# Nanobody design against an Anthropogastromicrobium HTH domain-containing protein

Target sequence: MENDCIPVNRKILYNDSLNCKEKIALIILLDTEAGSISYDHLAKKMDVTKPTAIATIKSLKDKGFLKCNLKQNRKQNGRTVTNQYFVTI

Starting nanobody, numbered sequentially along the chain: QVQLQESGGGLVQPGGSLRLSCAASGTDYRLNPRGWYRQAPGKERELVASITQAGRLKYAESVEGRFTISRDNVKNTLYLQMNSLKPEDTAMYYCRDYYYDSWGQGTQVTVSS

The predicted pose of the binder on its target:
């Protein structure tokens, strides 16, 4: 029941400087465990291509809506390195 | 930068309850994702419960239905309500702030008959 909905911040929803992809990405990131998500998983949740997800994240960082914790998540066998993304609100 | 201070641990009999607190200071960020971890002697630190920026909760299967994570954004404090405690819950409990990648010092919970 508590996991049926994500509360949406009005600072995101009504921000005229954000396009719809950016708004959706922020909402997904607010709900992301430990802030950790790969670009592949983000793109899947957004229903966009990986390059589109990457561009969206870059735009959000440039606009000051995301901070990236540059924690290095090296794994054996070269598995995906994930960044941590934290919405600044 | 952030300081995390756990409290509320102690000795309790099986079936008892404890409420852990984790007060955060040194930061204005009140909605950082945070979690509770525990480490029993000879075991690795394991996730007990976590909360996302949006408030979504996650629990380890072993504690689901017995433990409740919550937060007070005004006090910048994370809580863990632990009910129906069992001897296997005995561990050092740690608070984690994922944004700062920071841990508290831990608070001991001991459940023994």
């Amino acid at each position: 029941m508590e996991n049926d909905c994500i509360p949406v911040n009005r600072k995101i929803l009504y921000n005229d400087s954000l396009n719809c992809k950016e708004k959706i990405a922020l909402i997904i990131l607010l709900d992301t465990e430990a802030g950790s998500i790969s670009y592949d998983h983000l793109a899947k949740k957004m229903d966009v291509t990986k390059p589109t997800a990457i561009a969206t994240i870059k735009s959000l960082k440039d606009k000051g809506f995301l901070k990236c914790n540059l924690k290095q998540n090296r794994k054996q066998n070269g598995r995906t390195v994930t960044n941590q993304y934290f919405v600044t609100i | 930068q952030v300081q995390l201070q756990e409290s509320g641990g102690g000795l309790v009999q099986p079936g008892g309850s404890l409420r852990l607190s984790c007060a955060a200071s040194g930061t204005d960020y009140r909605l950082n994702p945070r979690g509770w971890y525990r480490q029993a002697p000879g075991k690795e630190r394991e996730l007990v419960a976590s909360i996302t920026q949006a408030g979504r909760l996650k629990y380890a299967e072993s504690v689901e239905g017995r433990f409740t994570i919550s937060r007070d954004n005004v006090k910048n404090t994370l809580y863990l309500q632990m009910n129906s405690l069992k001897p296997e819950d005995t561990a050092m409990y740690y608070c984690r702030d994922y944004y700062y990648d920071s841990w508290g010092q831990g608070t001991q919970v001991t459940v023994s008959s």

All structures and binding outcomes here were predicted by computer, and none was measured.

## Variant 1

Tyr29Phe in CDR1 accompanied Thr52Val and Ala54Ser in CDR2. Tyr29 had hydrogen-bonded to target Lys67, Thr52 lay against target Asp31 and Glu33, and Ala54 touched target Leu30 and Asp31. The modelled interface deteriorated, leaving the starting design as the reference. Ser54 added a hydrogen bond to Asp31, but Phe29, lacking a hydroxyl, lost Lys67, and binder Arg56 lost its salt bridge to Glu33. Those polar losses may have outweighed the gain.

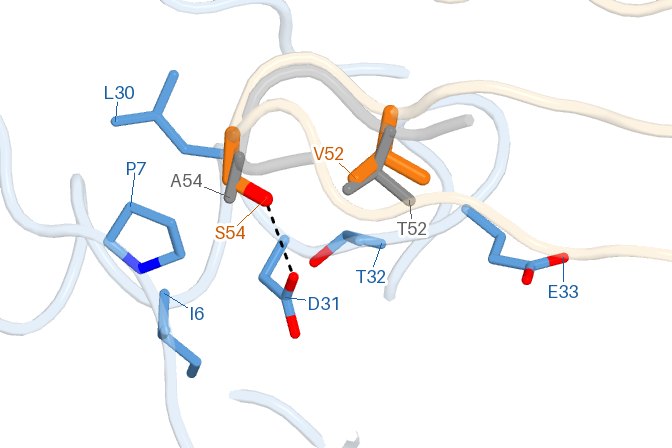
Ala54Ser and Thr52Val near target Leu30, Asp31 and Glu33, with old side chains gray, new ones orange and target residues blue. Only one of the repeated predictions is pictured each time, with dashes for its possible hydrogen bonds; a bond that most other predictions lack is treated as absent in the text.

## Variant 2

Thr52Ile and Leu57Gln were combined with Tyr98Phe in CDR3. Thr52 had contacted target Asp31 and Glu33, Tyr98 touched target Ala34, and Leu57 had no consistent partner. The combination was computed to be unfavorable and was dropped. No reliable binding position emerged, though a larger, nonpolar isoleucine plausibly suited the acidic patch poorly.

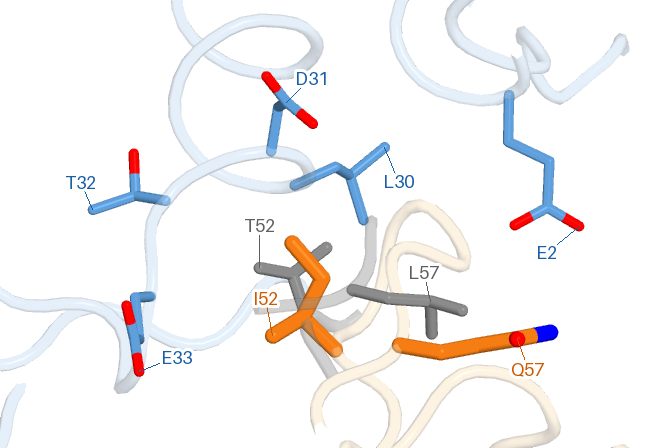
Thr52Ile and Leu57Gln with target Asp31, Thr32 and Glu33.

## Variant 3

Asp101Glu lengthened an acidic CDR3 side chain that had only grazed target Lys71. It was predicted to boost binding and became the reference. Glu101 formed a salt bridge with Lys71, probably because the extra methylene brought its carboxylate within reach. Binder Thr52 also gained contact with target Thr32.

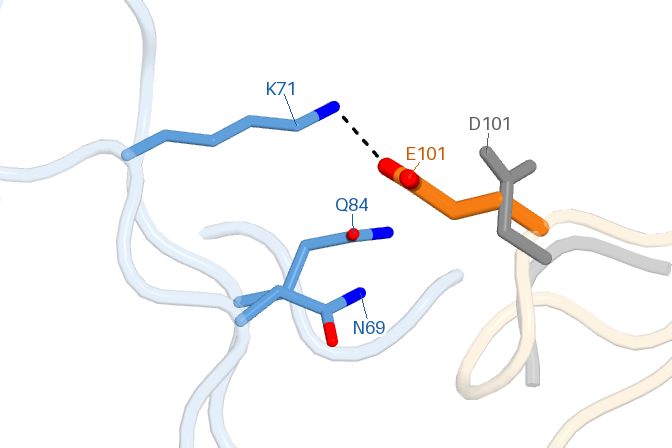
Asp101Glu with target Asn69, Lys71 and Gln84.

## Variant 4

Pro33Ser, Thr52Val and Glu101Asp altered all three CDRs. Pro33 had rested against target Phe86, Thr52 lay along target Asp31 to Glu33, and Glu101 paired with target Lys71. A large predicted loss ruled the variant out, and its placement was uncertain. Shortening residue 101 presumably surrendered the salt bridge, but the starting design had docked with aspartate there, so the other mutations likely contributed.

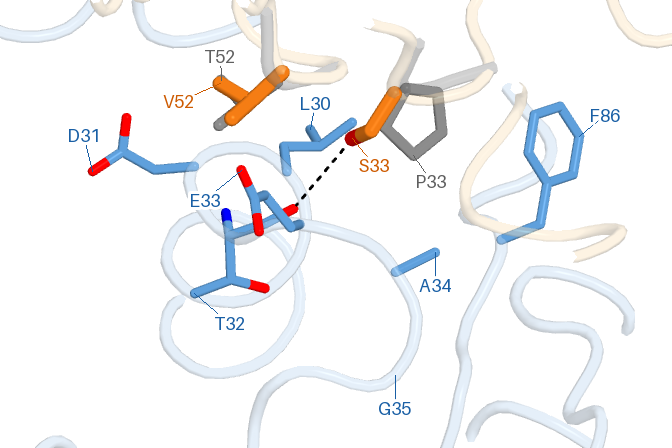
Thr52Val and Pro33Ser with target Asp31, Glu33 and Phe86.

## Variant 5

This variant carried Gln53Leu, Tyr99Val and Glu101Ala. In CDR2, Gln53 had hydrogen-bonded to the backbones of target Leu30 and Val87 and touched target Phe86. Tyr99 contacted target Lys67, Asn69 and Phe86, while Glu101 held target Lys71. The set was predicted to be very harmful and was discarded. No dependable complex was modelled, perhaps because a hydrogen-bonding amide, an aromatic ring and a charge disappeared together.

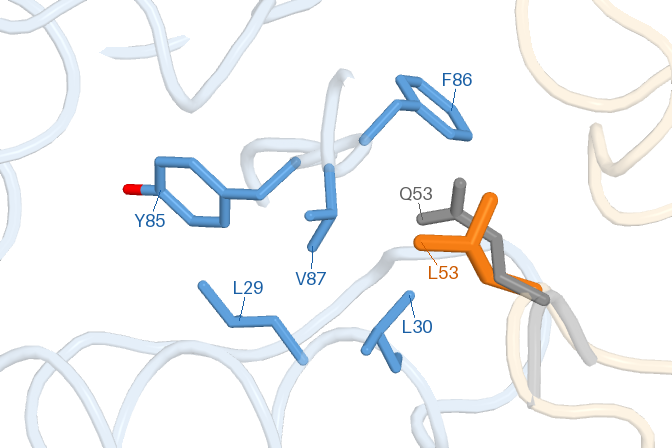
Gln53Leu overlaid on the reference pose, near target Leu30, Phe86 and Val87.

## Variant 6

Gln53Arg came with Ala54Ser and Glu101Asp. Gln53 had linked target Leu30 and Val87, Ala54 bonded through its backbone to Leu30, and Glu101 paired with target Lys71. The modelled interface deteriorated sharply, so the reference stood. The docking was unresolved. Ser54 and Asp101 had each appeared in docked designs, casting suspicion on the long, charged arginine in a largely nonpolar site.

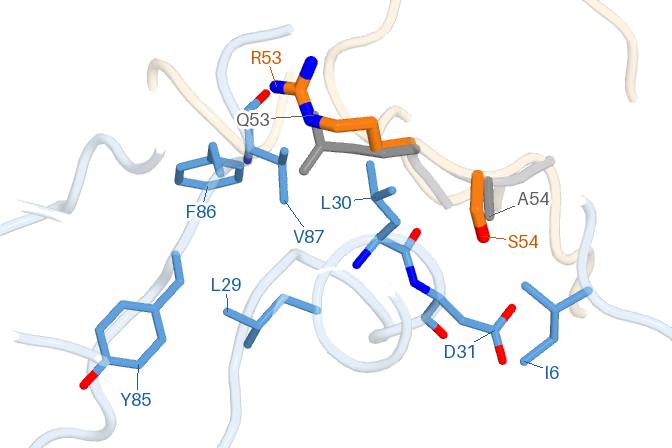
Gln53Arg and Ala54Ser overlaid on the reference pose, near target Leu30, Asp31 and Val87.

## Variant 7

Tyr29Glu, Ala54Gly and Tyr99Trp were tested together. In the reference, Tyr29 only brushed target Thr88, Ala54 touched target Leu30 and Asp31, and Tyr99 contacted target Lys67, Asn69 and Phe86. The result was a predicted gain, and all three were carried forward.

Trp99 spread across the target strands, covering Lys67 to Asn69 and Gln84 to Phe86. Glu29 formed a salt bridge with Lys67 and touched Phe86, while Gly54 kept the backbone bond to Leu30. Binder Tyr98 gained a backbone bond to Gln84, and binder Pro33 left Phe86. The broader ring and new charge pair were both plausible contributors, though neither was isolated.

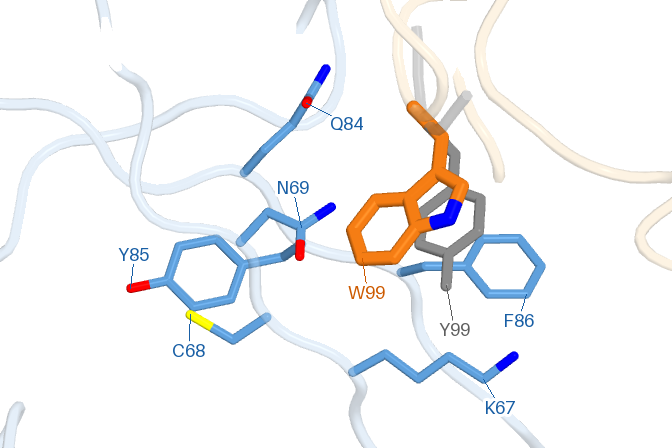
Tyr99Trp with target Lys67 to Asn69 and Gln84 to Phe86.

## Variant 8

Pro33Ser alone replaced a CDR1 proline that now lay against target Ala34. It was predicted to be harmless but no better, and was not adopted. Ser33 made only glancing contact with Ala34, suggesting that the proline ring had contributed little.

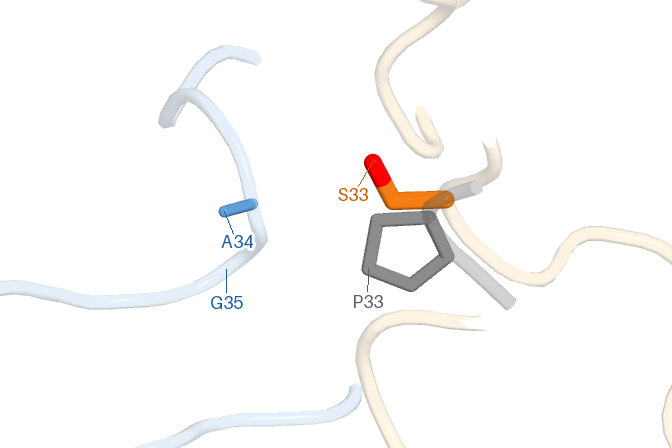
Pro33Ser with target Ala34 and Gly35.

## Variant 9

Thr52Leu, Gly54Phe and Glu101Tyr each added bulk. Thr52 and Gly54 had both hydrogen-bonded to the backbone of target Leu30, while Glu101 by now only skimmed target Lys71 and Gln84. The trio was computed to be strongly unfavorable and was rejected. The nanobody could not be placed reliably. Leucine lacks threonine's hydroxyl, and phenylalanine may have crowded a close backbone approach.

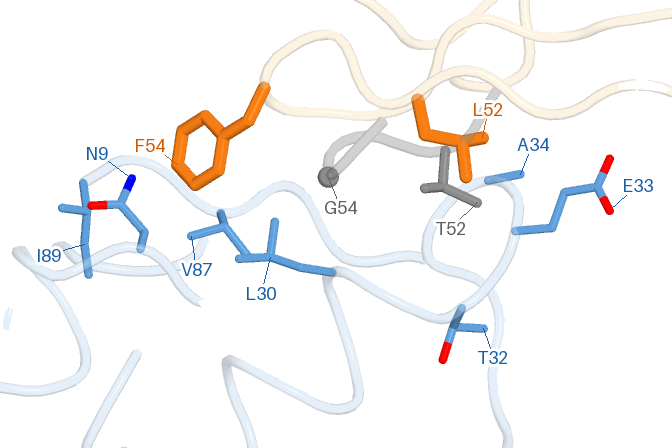
Thr52Leu and Gly54Phe with target Leu30, Thr32 and Glu33.

## Variant 10

Gly54Ala joined Lys58Tyr and Tyr98Arg. Gly54 had bonded to target Leu30, Lys58 in CDR2 formed a salt bridge with target Glu33, and Tyr98 contacted target Ala34 and Gln84. These mutations were predicted to diminish binding greatly and were not kept. Tyr58 still touched Glu33 but could not pair with its charge. Arg98 took over that salt bridge, binder Ser50 hydrogen-bonded to Glu33, and Ala54 regained contact with target Asp31. The contacts did not explain so large a loss.

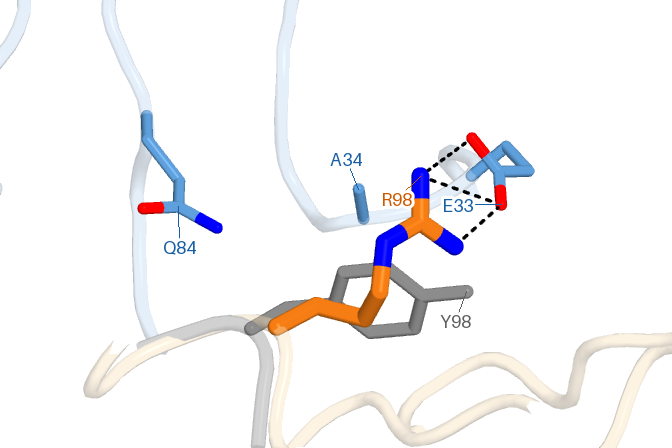
Tyr98Arg with target Glu33, Ala34 and Gln84.

## Variant 11

Thr52Ser, Gly54Lys and Arg56Glu all fell in CDR2. Thr52 and Gly54 had bonded to target Leu30, and Arg56 lay against target Asp31. A steep predicted loss followed, without a credible docked arrangement, and the reference stayed. Glutamate may have been repelled by Asp31, and lysine may have been too long for position 54.

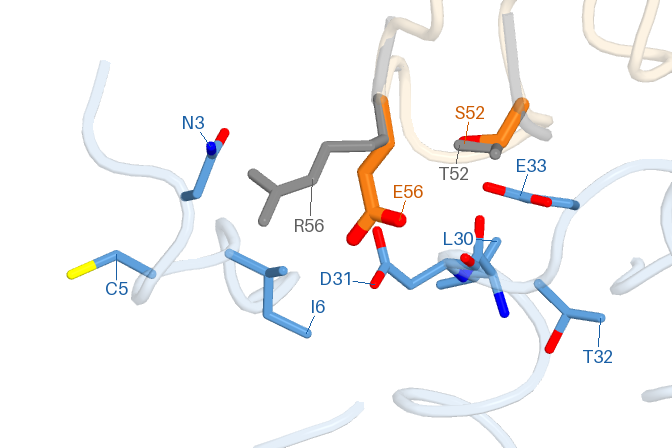
Thr52Ser and Arg56Glu overlaid on the reference pose, near target Leu30, Asp31 and Glu33.

## Variant 12

Pro33Ser returned alongside Ser50Asn and Leu57Pro in CDR2. Pro33 had touched target Ala34, while neither Ser50 nor Leu57 had a lasting partner. The modelled interface improved, making this the reference. Asn50 lay against target Glu33 and hydrogen-bonded to it, Ser33 retained Ala34, and Pro57 stayed out of contact. Binder Tyr98 lost its bond to target Gln84. Since Pro33Ser alone had been neutral, asparagine's longer polar reach seemed the likeliest cause, although Pro57 could have helped by stiffening the backbone.

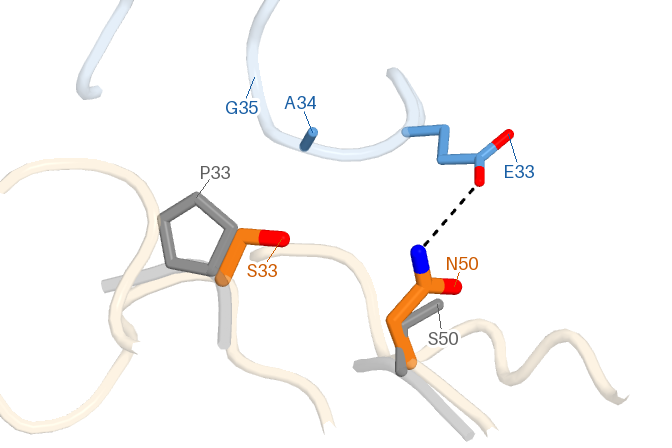
Pro33Ser and Ser50Asn with target Glu33, Ala34 and Gly35.

## Variant 13

Glu29Ser, Ser33Val and Arg56Gln came next. Glu29 had touched target Phe86, Ser33 touched target Ala34, and Arg56 held target Asp31 by a salt bridge and a bond to its backbone. The variant was predicted to be harmful and was set aside. Val33 added contact with Phe86, but Ser29 disengaged, and neutral Gln56 left Asp31 for target Ile6. Losing the charge pair probably contributed.

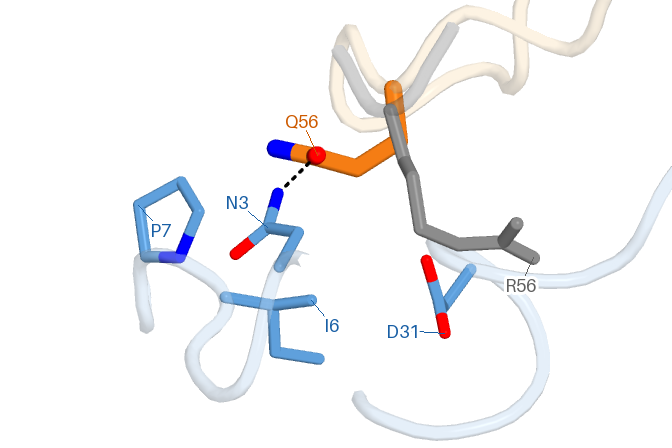
Arg56Gln with target Ile6, Pro7 and Asp31.

## Variant 14

Thr52Asn, Gly54Ser and Arg56Lys replaced residues that had bonded to the target backbone, the first two at Leu30 and the last at Asp31. They were computed to be highly unfavorable and were abandoned. Lys56 kept a salt bridge to Asp31 but lost the backbone bond, and Asn52 switched its bond to Asp31. Ser54 still held Leu30, but binder Gln53 lost its backbone bond there and binder Asn32 left target Phe86. Preserving charge apparently could not compensate for the disturbed hydrogen-bond network.

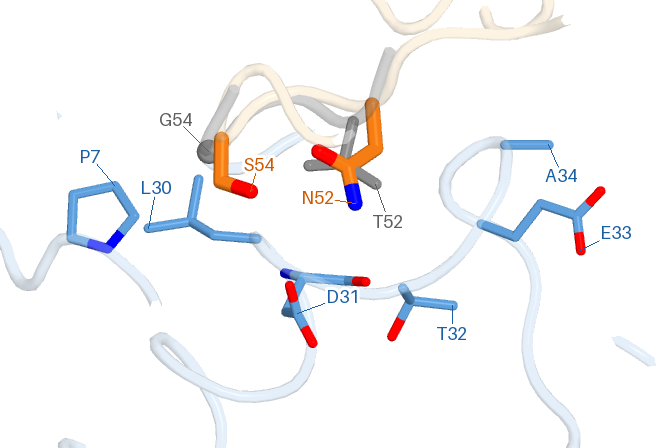
Thr52Asn and Gly54Ser with target Leu30, Asp31 and Glu33.

## Variant 15

Ser33Leu, Thr52Leu and Gln53Trp introduced larger hydrophobic side chains. Ser33 had touched target Ala34, Thr52 bonded to target Leu30, and Gln53 bridged Leu30 and target Val87. The variant was predicted to diminish binding severely and went no further. With no trustworthy complex to inspect, crowding and lost hydrogen bonds in CDR2 remained only plausible explanations.

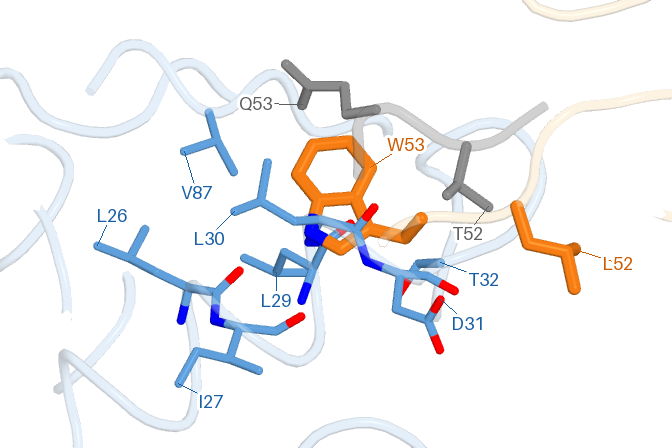
Gln53Trp and Thr52Leu overlaid on the reference pose, near target Leu30, Asp31 and Val87.

## Variant 16

Asn50Met alone replaced the amide that had hydrogen-bonded to target Glu33. It brought a large predicted loss, so Asn50 stayed. Met50 still touched Glu33 without bonding to it, and binder Arg56 lost its bond to the backbone of target Asp31, although binder Tyr98 recovered its bond to target Gln84. A nonpolar side chain beside the carboxylate probably left that charge poorly satisfied.

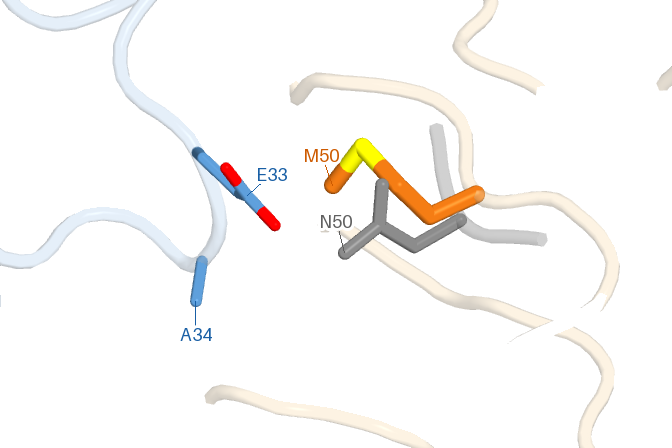
Asn50Met with target Glu33 and Ala34.

## Variant 17

Asn50Val, Lys58Ile and Tyr98Ile installed branched, nonpolar residues. Asn50 and Lys58 had both engaged target Glu33, and Tyr98 touched target Ala34. The modelled interface deteriorated badly, and the reference was retained. No convincing binding mode was found, consistent with Glu33 losing its hydrogen-bond donor and countercharge at once.

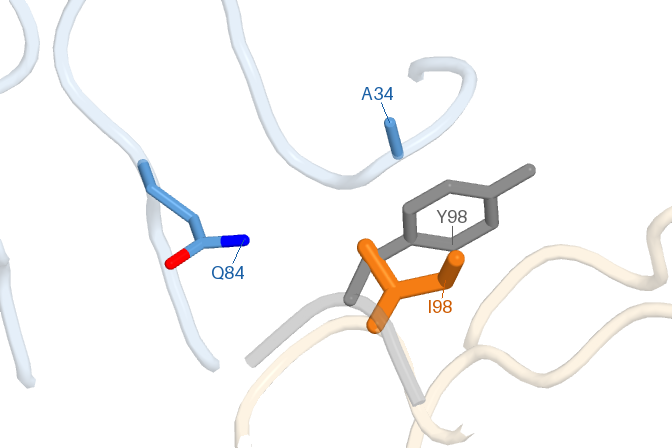
Tyr98Ile with target Ala34 and Gln84.

## Variant 18

Leu31Asn and Asn32Arg in CDR1 were combined with Arg56Leu. Binder Leu31 had grazed target Phe86, binder Asn32 lay against it, and Arg56 gripped target Asp31. The combination was predicted to be very harmful and was rejected. Arg32 maintained the Phe86 contact, but Asn31 had no regular partner and Leu56 scarcely reached Asp31. Removing arginine's charge and hydrogen bonding probably contributed.

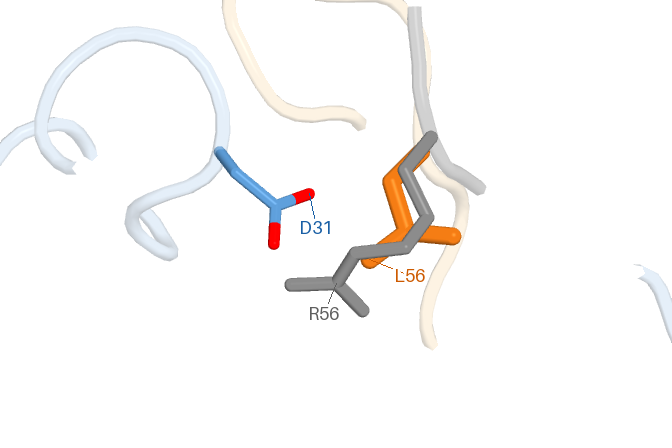
Arg56Leu with target Asp31.

## The final design and what the target favored

Variant 12 was the best design, carrying Tyr29Glu, Pro33Ser, Ser50Asn, Ala54Gly, Leu57Pro, Tyr99Trp and Asp101Glu. Its interface was modelled with confidence, and its predicted binding was far better than that of the starting nanobody.

Final sequence: QVQLQESGGGLVQPGGSLRLSCAASGTDERLNSRGWYRQAPGKERELVANITQGGRPKYAESVEGRFTISRDNVKNTLYLQMNSLKPEDTAMYYCRDYWYESWGQGTQVTVSS

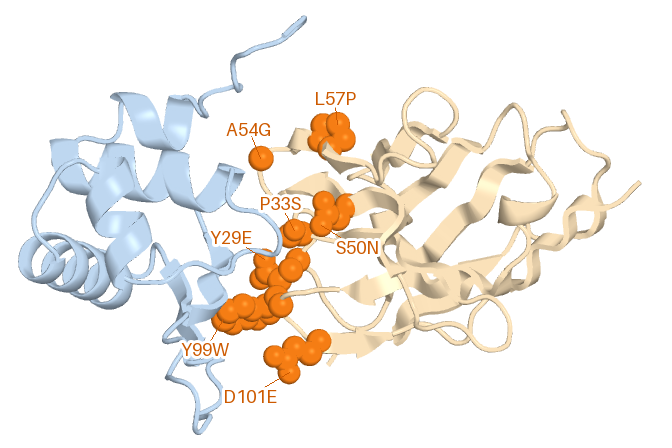
The final complex, with the target pale blue, the binder pale orange and side chains that differ from the start as orange spheres.

Along target Leu30 to Glu33, the predictions favored a polar, closely fitting CDR2. Binder Asn50 donated a hydrogen bond to Glu33, while Arg56 and Lys58 supplied positive charges for Asp31 and Glu33. Thr52, Gln53 and Gly54 bonded to the Leu30 backbone, with Gln53 also reaching target Val87. Position 54 appeared to need a small residue.

On the target strands, the predictions favored a broad aromatic at binder position 99, where tryptophan covered Lys67 to Asn69 and Gln84 to Phe86. Binder Glu101 was long enough to reach target Lys71. Binder Glu29 and Asn32 bordered Phe86, though Glu29's salt bridge to Lys67 did not persist. Binder Tyr98 lay against target Ala34, as did position 33, which accepted proline or serine.

The predictions argued against a nonpolar residue at binder position 50, bulky hydrophobic replacements at 52 to 54, and removing the positive charge at 56 or 58. Only the first was isolated by a single mutation, so the others remained inferences from combined changes.